The target was a trypsin/subtilisin inhibitor-like protein from the plant subfamily Chenopodioideae. Its binding site consisted mostly of loops, bordered by helical residues and a little strand, and the binder was an antibody Fv. All structures and effects on binding described here were computed, not measured.

Target sequence: MGFPPCTNPRKCQDSACCTQGKKCEWPELLGKHADVAKRIIERDDPQVTVLIQSKDSMNNFNYEFCCNRVIIFAYHGVVDIPYPQVG

Starting Fv: VH: EVQLQQSGTVLARPGASVKMSCKASGYDFTDYSIHWVKQRPGQGLEWIGTIFTSSGSASYNQKFKGKAKLTAVTSASTAYMEVSSLTNEDSAVYYCTRFSGELVVFFAYWGQGTSVTVSS VL: DVLMTQTPLSLPVSLGDQASISCRSSQSLLNGFGINYLEWYLQKPGQSPKLLIYKASNRASGVPDRFSGSGSGTDFTLKISRVEAEDLGVYYCFQSLHTPTFGGGTKLEIK

Predicted complex (target, then binder):
């Protein structure tokens, strides 16, 4: 149901499992413009789909853990907590 | 170190406009928005609006739409606010502020303020 | 819009006293992740406001542990366990879950 079609062939339960030692989280992006943060994540990991979600729209995505996805939770156009990570 | 340096005191007449500046340093200007806050003597603080320095678009408190115009010049790392059709109610100190990344708070870094006095 | 109500408007204290400042919001400040978008600021005379507390209860860097924030949803409190001279000034609560709004301020002053 969610976009992108979720892939998690190793059945990972955390971001580090998905990336096997590559960068899997971006706490340094907190408070940056969401559009800037999306471009940085796409540069750092071209294999993931980056989604920007309003906190008011949290029910618009599935909660399945996905190794091919990074969700940016945004408030007032900026990256908010929790910080972006693969999942 | 993040610093926000604001332009100096303005004395203005009713009906005029004032344009004040906020020069940012110590970070990549297009990474973070700049907020503007008004403080009249004895009346506390009001959020005016936010300039999204990555795109140049702005979001405003409805109370200040048409009164304030927010812009930015990225090559100069400077945000601007123009306040038009000045009245005595516009006499205030105006602050520019920046978001804190790690803390995710609106007003972590503050400029020193620009005092505007409107008198005939 | 959200109404932010601070009480009292003025709080006279003696040095060493405990002080307590209330902030009430007309709408909940609790988001879907259980986080309260409530901040506290202190403005000393002639200075810009300075962050004290974020997300209702977390002290900003360099803020002494005599400051504590508490509350959730619509009712929040800032407490100072032992007031010192450097704590005098005007305290503002602020919310950012909705259209950004400050409380009206509370002046902490010596009796």
């Amino acid at each position: 149901m969610g976009f992108p079609p979720c892939t998690n062939p190793r059945k990972c339960q955390d971001s580090a499992c998905c990336t096997q030692g590559k960068k899997c989280e971006w706490p340094e992006l907190l408070g940056k413009h969401a559009d800037v943060a999306k471009r940085i994540i796409e540069r750092d990991d071209p294999q993931v789909t980056v989604l920007i979600q309003s906190k008011d729209s949290m029910n618009n995505f599935n909660y399945e853990f996905c190794c091919n996805r990074v969700i940016i939770f945004a408030y007032h156009g900026v990256v908010d907590i929790p910080y972006p990570q693969v999942g | 170190e993040v610093q926000l340096q604001q332009s100096g005191t303005v004395l203005a007449r009713p009906g005029a406009s004032v344009k004040m500046s906020c020069k940012a340093s110590g970070y990549d200007f297009t990474d973070y928005s700049i907020h503007w806050v008004k403080q009249r003597p004895g009346q506390g603080l009001e959020w005016i609006g936010t300039i999204f320095t990555s795109s140049g678009s702005a979001s405003y408190n409805q109370k200040f739409k048409g009164k304030a115009k927010l812009t930015a010049v990225t090559s100069a790392s400077t945000a601007y606010m123009e306040v038009s059709s000045l009245t005595n109610e516009d006499s205030a100190v105006y602050y520019c502020t920046r978001f804190s990344g790690e803390l995710v708070v609106f007003f972590a870094y503050w400029g020193q303020g620009t005092s505007v006095t409107v008198s005939s | 819009d959200v109404l932010m109500t601070q009480t009292p408007l003025s709080l006279p204290v003696s040095l060493g006293d405990q002080a307590s400042i209330s902030c009430r919001s007309s709408q909940s400040l609790l988001n879907g992740f259980g986080i309260n978008y409530l901040e506290w600021y202190l403005q000393k005379p002639g200075q810009s406001p300075k962050l004290l507390i974020y997300k209702a209860s977390n002290r900003a860097s360099g803020v002494p542990d005599r400051f504590s924030g508490s509350g959730s949803g619509t009712d929040f409190t800032l407490k100072i366990s032992r007031v010192e001279a450097e704590d005098l000034g005007v305290y503002y609560c602020f919310q950012s879950l909705h259209t950004p709004t400050f409380g009206g301020g509370t002046k902490l002053e010596i009796k």

Residues are numbered sequentially along each chain, without an antibody numbering scheme. At the start, VH CDR-H1 and CDR-H2 gathered around target G31, K32 and H33. VH CDR-H3 and the VL loops mainly met the target stretch from F73 to P82. Each trial was built on and compared with the working design, the best one up to that point.

## Trial 1: VL 37 and 55

VL Y37R and VL K55M together were predicted to boost binding. In CDR-L1, VL Y37 had hydrogen-bonded to target K55 and D80. Arginine gave up the K55 bond but formed a salt bridge with D80 and still lay against target Y75. In CDR-L2, VL K55 had only grazed target I81, whereas methionine settled against it.

A positive charge beside aspartate and a nonpolar chain beside isoleucine both made chemical sense, though their contributions could not be separated. Both swaps entered the working design.

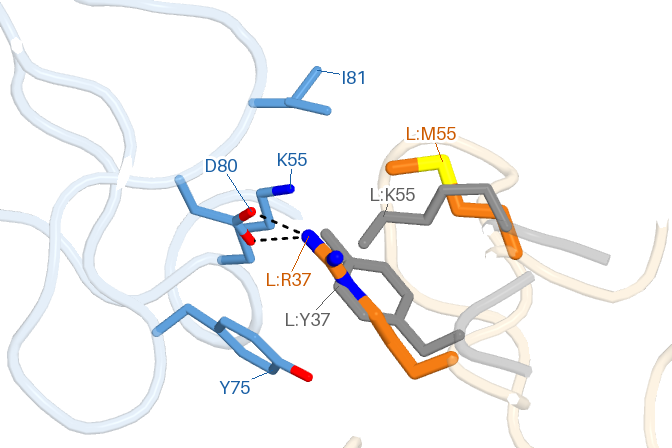
VL Y37R and K55M with target K55, Y75, D80 and I81, showing old side chains in gray, new ones in orange and target residues in blue. Dashes in these pictures mark polar contacts in a single prediction; some don't hold up in repeat predictions, and the text doesn't count them.

## Trial 2: VH 103 and 108

Pairing VH L103I with VH A108G, both in CDR-H3, was predicted to boost binding. Neither original residue had a lasting contact with the target. Afterwards, VH I103 just brushed target I81 and VH G108 remained out of contact, while VH V104 gained a contact with I81.

The loop may have seated itself better, but the contacts did little to explain the gain. Both swaps were kept.

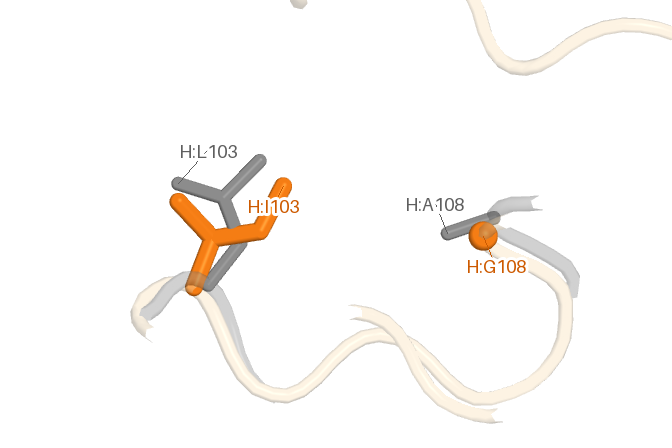
VH L103I and A108G, with no target residue near enough to be drawn.

## Trial 3: VH 52

VH F52E was predicted to diminish binding sharply. The CDR-H2 phenylalanine had rested against target H33 and H76, and glutamate reached only H33. The backbone of VH D31 also lost a hydrogen bond to H33, and VH V104 lost touch with target L30 and I81.

A flexible, charged side chain was probably a poor substitute for an aromatic face beside these histidines. The swap was dropped.

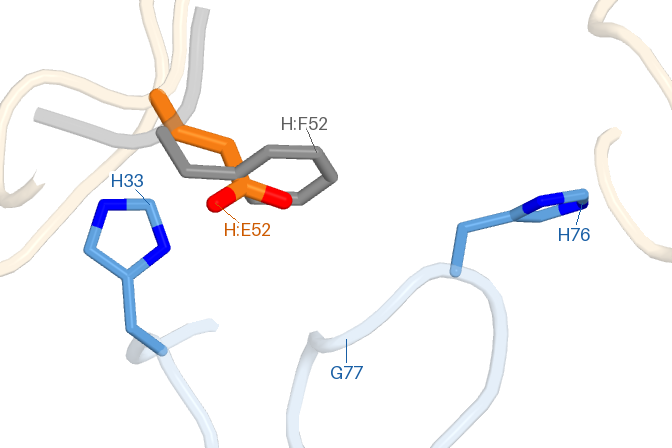
VH F52E with target H33, H76 and G77.

## Trial 4: VH 104 and VL 33

With VH V104T and VL F33Y, predicted binding diminished greatly. VH V104 in CDR-H3 had touched target L30, Y75, D80 and I81, and VL F33 in CDR-L1 had leaned on target F73 and P82. The variant could not be docked reliably, so its contacts were unknown.

Each swap brought a hydroxyl to a largely nonpolar contact, where it might have lacked a partner. Either could have been responsible, and neither was kept.

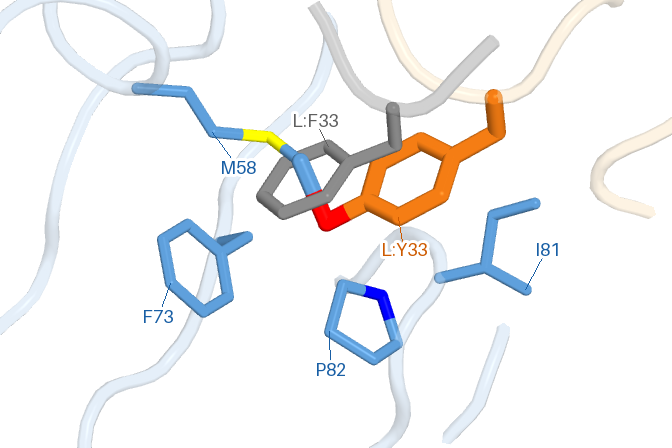
VL F33Y with target M58, F73, I81 and P82.

## Trial 5: VH 33

A single CDR-H1 swap, VH S33P, was predicted to boost binding. Serine had made a backbone hydrogen bond to target H33, whereas proline fitted its ring against H33 and target V78. The backbones of VH Y32 and T53 gained bonds to H33, and VH V104 reached target G31. In exchange, VH S54 lost its bond to H33, VH F52 left target H76, and V104 left target I81.

Proline probably helped by adding nonpolar surface and steadying the loop around the histidine. It joined the working design.

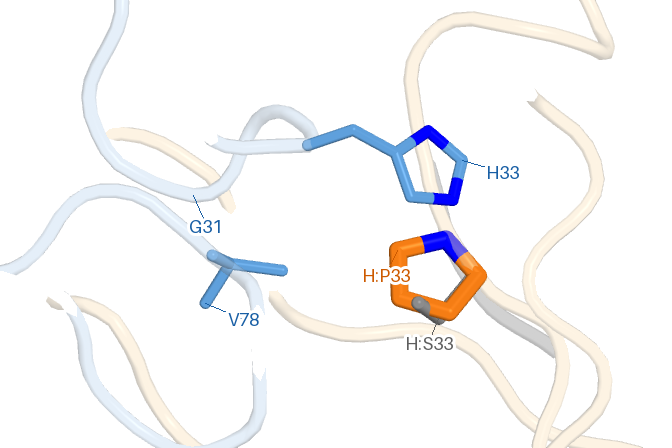
VH S33P with target G31, H33 and V78.

## Trial 6: VH 54 and VL 37

Combining VH S54W with VL R37S was predicted to diminish binding severely. VH S54 in CDR-H2 had touched target H33 and hydrogen-bonded to target D35, while VL R37 had met target Y75 and D80. No trustworthy binding mode emerged for the variant.

Tryptophan may have crowded the site, and serine was probably too short to replace arginine's contacts, but the cause remained open. Both were discarded.

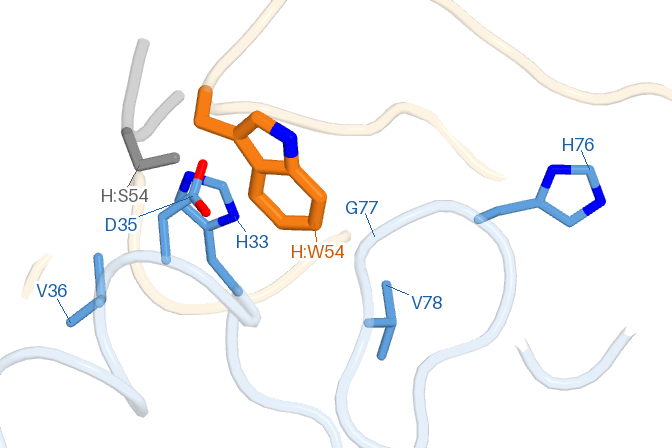
VH S54W with target H33, D35, V36, H76, G77 and V78.

## Trial 7: VH 101 and VL 33

VH G101A with VL F33G was predicted to diminish binding by a wide margin. VH G101 in CDR-H3 had skimmed target L30 and G31, and VL F33 had covered target F73 and P82. The variant's placement was too uncertain to assign contacts.

Glycine removed the VL ring entirely, while alanine may have restricted CDR-H3. This result and trial 4 suggested a need for phenylalanine at VL 33, though neither isolated it. The working design stayed as it was.

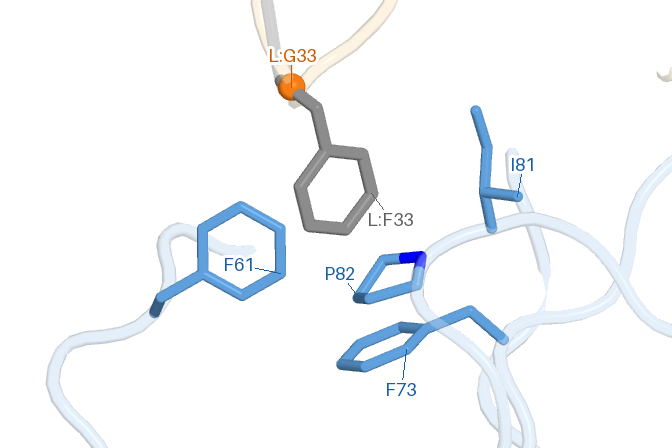
VL F33G, with the variant laid onto the earlier design's pose, beside target F61, F73, I81 and P82.

## Trial 8: VH 32 and 52

VH Y32F and VH F52Y left predicted binding about the same. VH F32 preserved the contacts with target G31 and K32 but lost the backbone bond to target H33. VH Y52 kept the H33 contact, added target H76 and hydrogen-bonded to its backbone. The VL S96 backbone also gained a bond to target Y75.

Both positions remained aromatic, which plausibly explained the tolerance. The pair was not adopted.

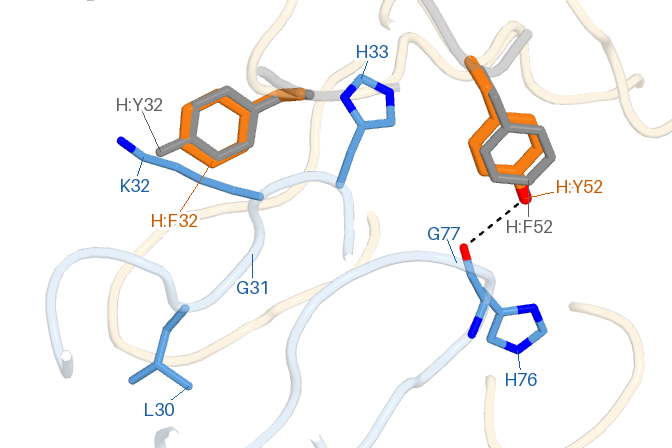
VH Y32F and F52Y with target L30, G31, K32, H33, H76 and G77.

## Trial 9: VH 100

The CDR-H3 swap VH S100Y was predicted to diminish binding. Serine had lightly touched target G31, and tyrosine found no consistent partner. VH Y32 lost its bond to target H33, VH F99 left target Y75, and VH V104 left target L30. VL R37 and L97 gained contacts with target I81 and Y75, respectively.

The bulky ring seemed to disturb its neighbors without adding a contact of its own. Serine was retained.

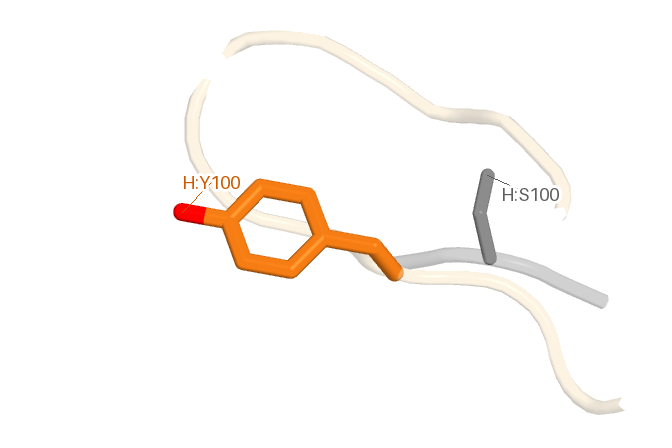
VH S100Y, with no target residue close enough to appear.

## Trial 10: VH 54

Predicted binding was essentially unchanged by VH S54E. Glutamate kept the contact with target H33 and traded serine's hydrogen bond to target D35 for a contact with target V36 and a salt bridge to target R39. VH Y32 lost its bond to H33.

The new charge pair may only have offset the lost bonds and the cost of placing an acid near D35. The working design kept serine.

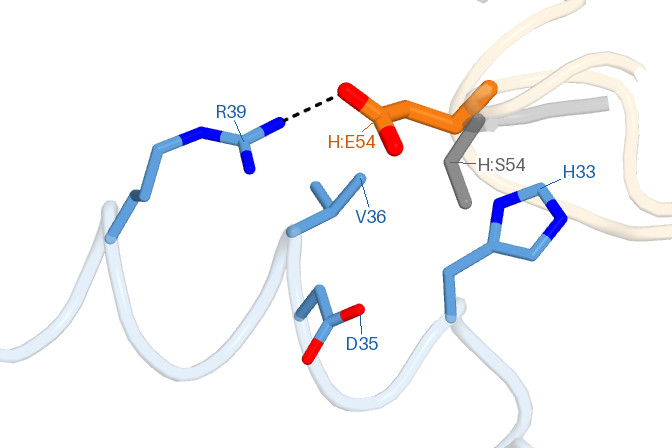
VH S54E with target H33, D35, V36 and R39.

## Trial 11: VH 30 and 99

VH T30W together with VH F99Q made little difference to predicted binding. Tryptophan in CDR-H1 preserved the backbone bond to target H33 and added a contact with target V36. Glutamine in CDR-H3 still met target V78 but exchanged target Y75 for G31. Among other shifts, VH V104 moved from target G31 and Y75 to D80, and VH Y32 lost its H33 bond.

Gains and losses may have canceled. Neither swap was taken up.

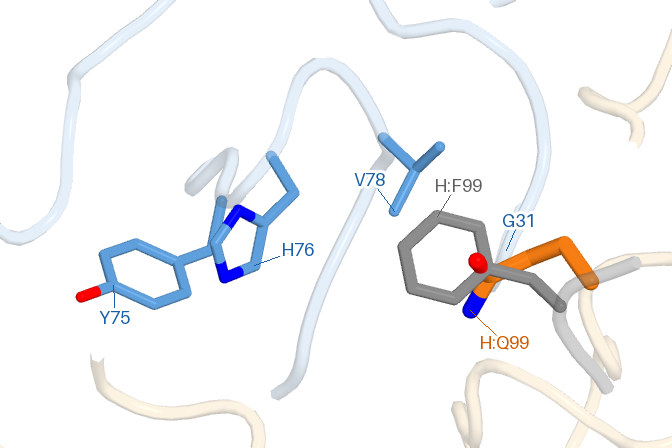
VH F99Q with target G31, Y75, H76 and V78.

## Trial 12: VH 33 and 52

VH P33V plus VH F52G was predicted to diminish binding steeply. Both original rings had lain against target H33, with proline also touching target V78. The variant yielded no dependable complex.

Losing proline's rigidity and phenylalanine's surface probably dismantled the seat for the histidine. That agreed with trials 3 and 5, although the blame could not be divided. Both swaps were rejected.

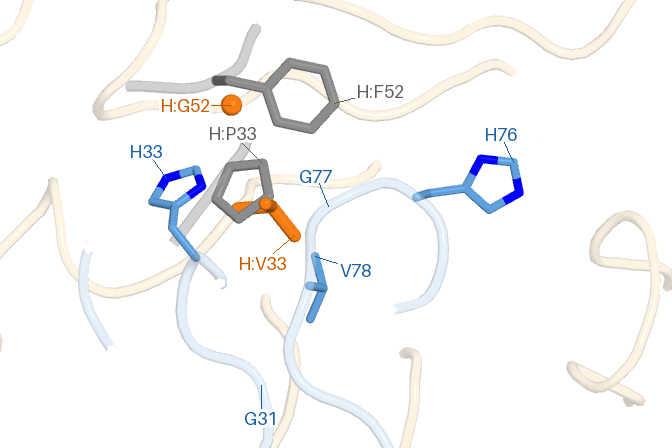
VH P33V and F52G with target G31, H33, H76, G77 and V78.

## Trial 13: VL 37 and 97

VL R37Y with VL L97N was predicted to leave binding roughly level. The restored tyrosine stayed against target Y75 and replaced the salt bridge with hydrogen bonds to target D80 and K55. In CDR-L3, asparagine lost the backbone bond that VL L97 had made to K55. VH V104 also left target G31.

Tyrosine appeared to be a workable alternative in this pairing, a reason not to credit arginine alone for trial 1. The working design was unchanged.

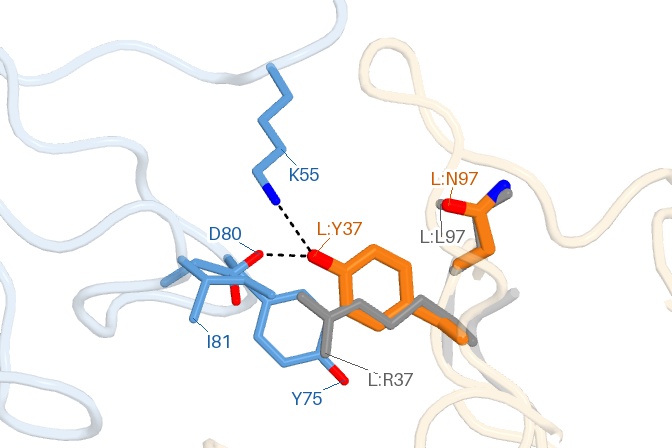
VL R37Y and L97N with target K55, Y75, D80 and I81.

## Trial 14: VH 31 and VL 97

No clear change in predicted binding followed VH D31G and VL L97R. Glycine in CDR-H1 lost aspartate's contact and salt bridge with target K32 but kept the backbone bonds to target H33. Arginine exchanged the bond to target K55 for a salt bridge with target D56, which VL N31 and F33 now also touched. VH V104 lost target G31.

Either the K32 salt bridge mattered little or the new contacts compensated for it. The swaps were set aside.

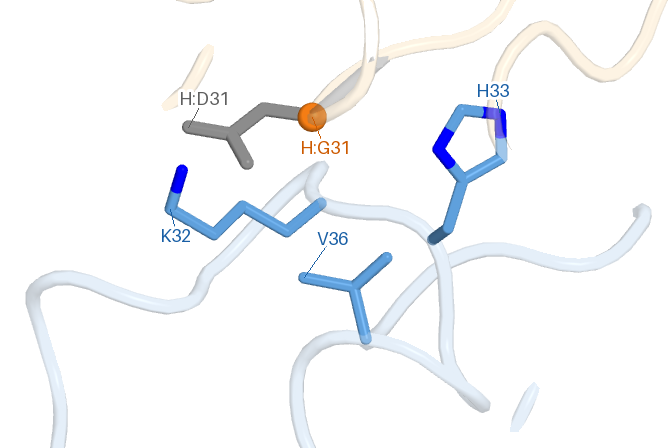
VH D31G with target K32, H33 and V36.

## Trial 15: VH 53 and VL 97

VH T53P and VL L97M were together predicted to diminish binding. Methionine preserved the backbone bond to target K55. Proline in CDR-H2, which has no backbone NH to donate, lost threonine's bond to target H33, and the backbones of VH T30, D31 and Y32 lost bonds to it as well. VH S54 gained a bond to H33, and VH F52 reached target G77.

The disrupted network made proline the likelier cause, though it was not tested alone. Neither swap was kept.

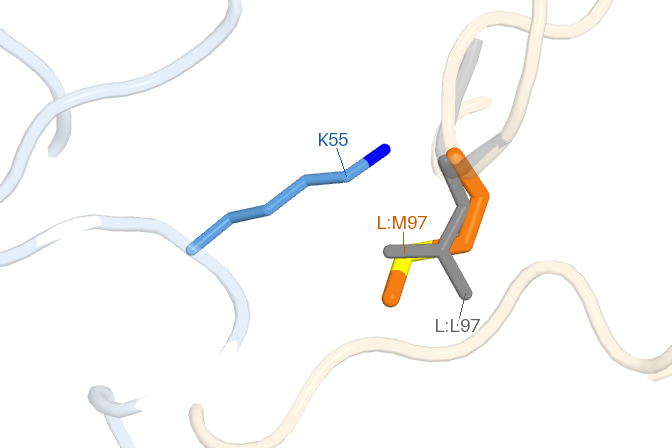
VL L97M with target K55.

## The final design

The best design was the one reached in trial 5, carrying VH S33P, L103I and A108G with VL Y37R and K55M. It was predicted to bind far better than the starting Fv, and its interface was modeled with moderate confidence.

Final Fv: VH: EVQLQQSGTVLARPGASVKMSCKASGYDFTDYPIHWVKQRPGQGLEWIGTIFTSSGSASYNQKFKGKAKLTAVTSASTAYMEVSSLTNEDSAVYYCTRFSGEIVVFFGYWGQGTSVTVSS VL: DVLMTQTPLSLPVSLGDQASISCRSSQSLLNGFGINRLEWYLQKPGQSPKLLIYMASNRASGVPDRFSGSGSGTDFTLKISRVEAEDLGVYYCFQSLHTPTFGGGTKLEIK

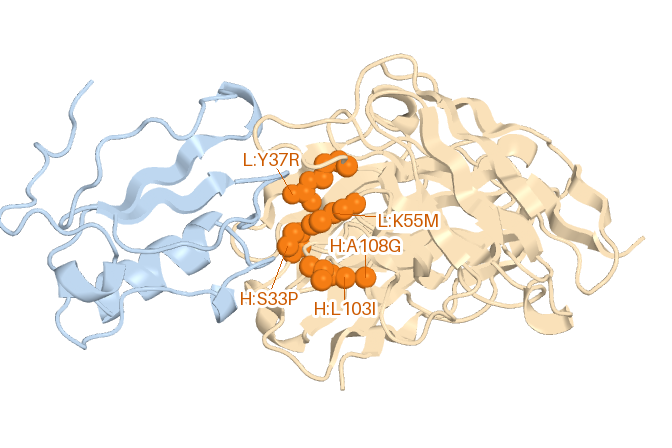
The final complex, with the target in pale blue, the binder in pale orange and side chains that differ from the start as orange spheres.

## What the predictions favored

The predictions favored a close fit around target H33, with backbone hydrogen bonds from VH 30, 31 and 53, proline at VH 33 and an aromatic ring at VH 52. Proline at VH 33 was the only swap predicted to help on its own.

Along target F73 to P82, they favored mostly nonpolar partners: VL F33 against F73 and P82, VL I35 and M55 against I81, and VH V104 between target L30 and Y75. VL 37 suited arginine or tyrosine, each able to touch Y75 and bond to D80. Much of this evidence came from paired swaps, and the contacts of VL I35 were never tested by a swap.

The clearest things to avoid were an acid at VH 52 and a bulky ring at VH 100. Paired trials also cautioned against proline at VH 53 and against altering VL F33 or VH V104. New salt bridges to target R39 or D56 brought no net predicted gain.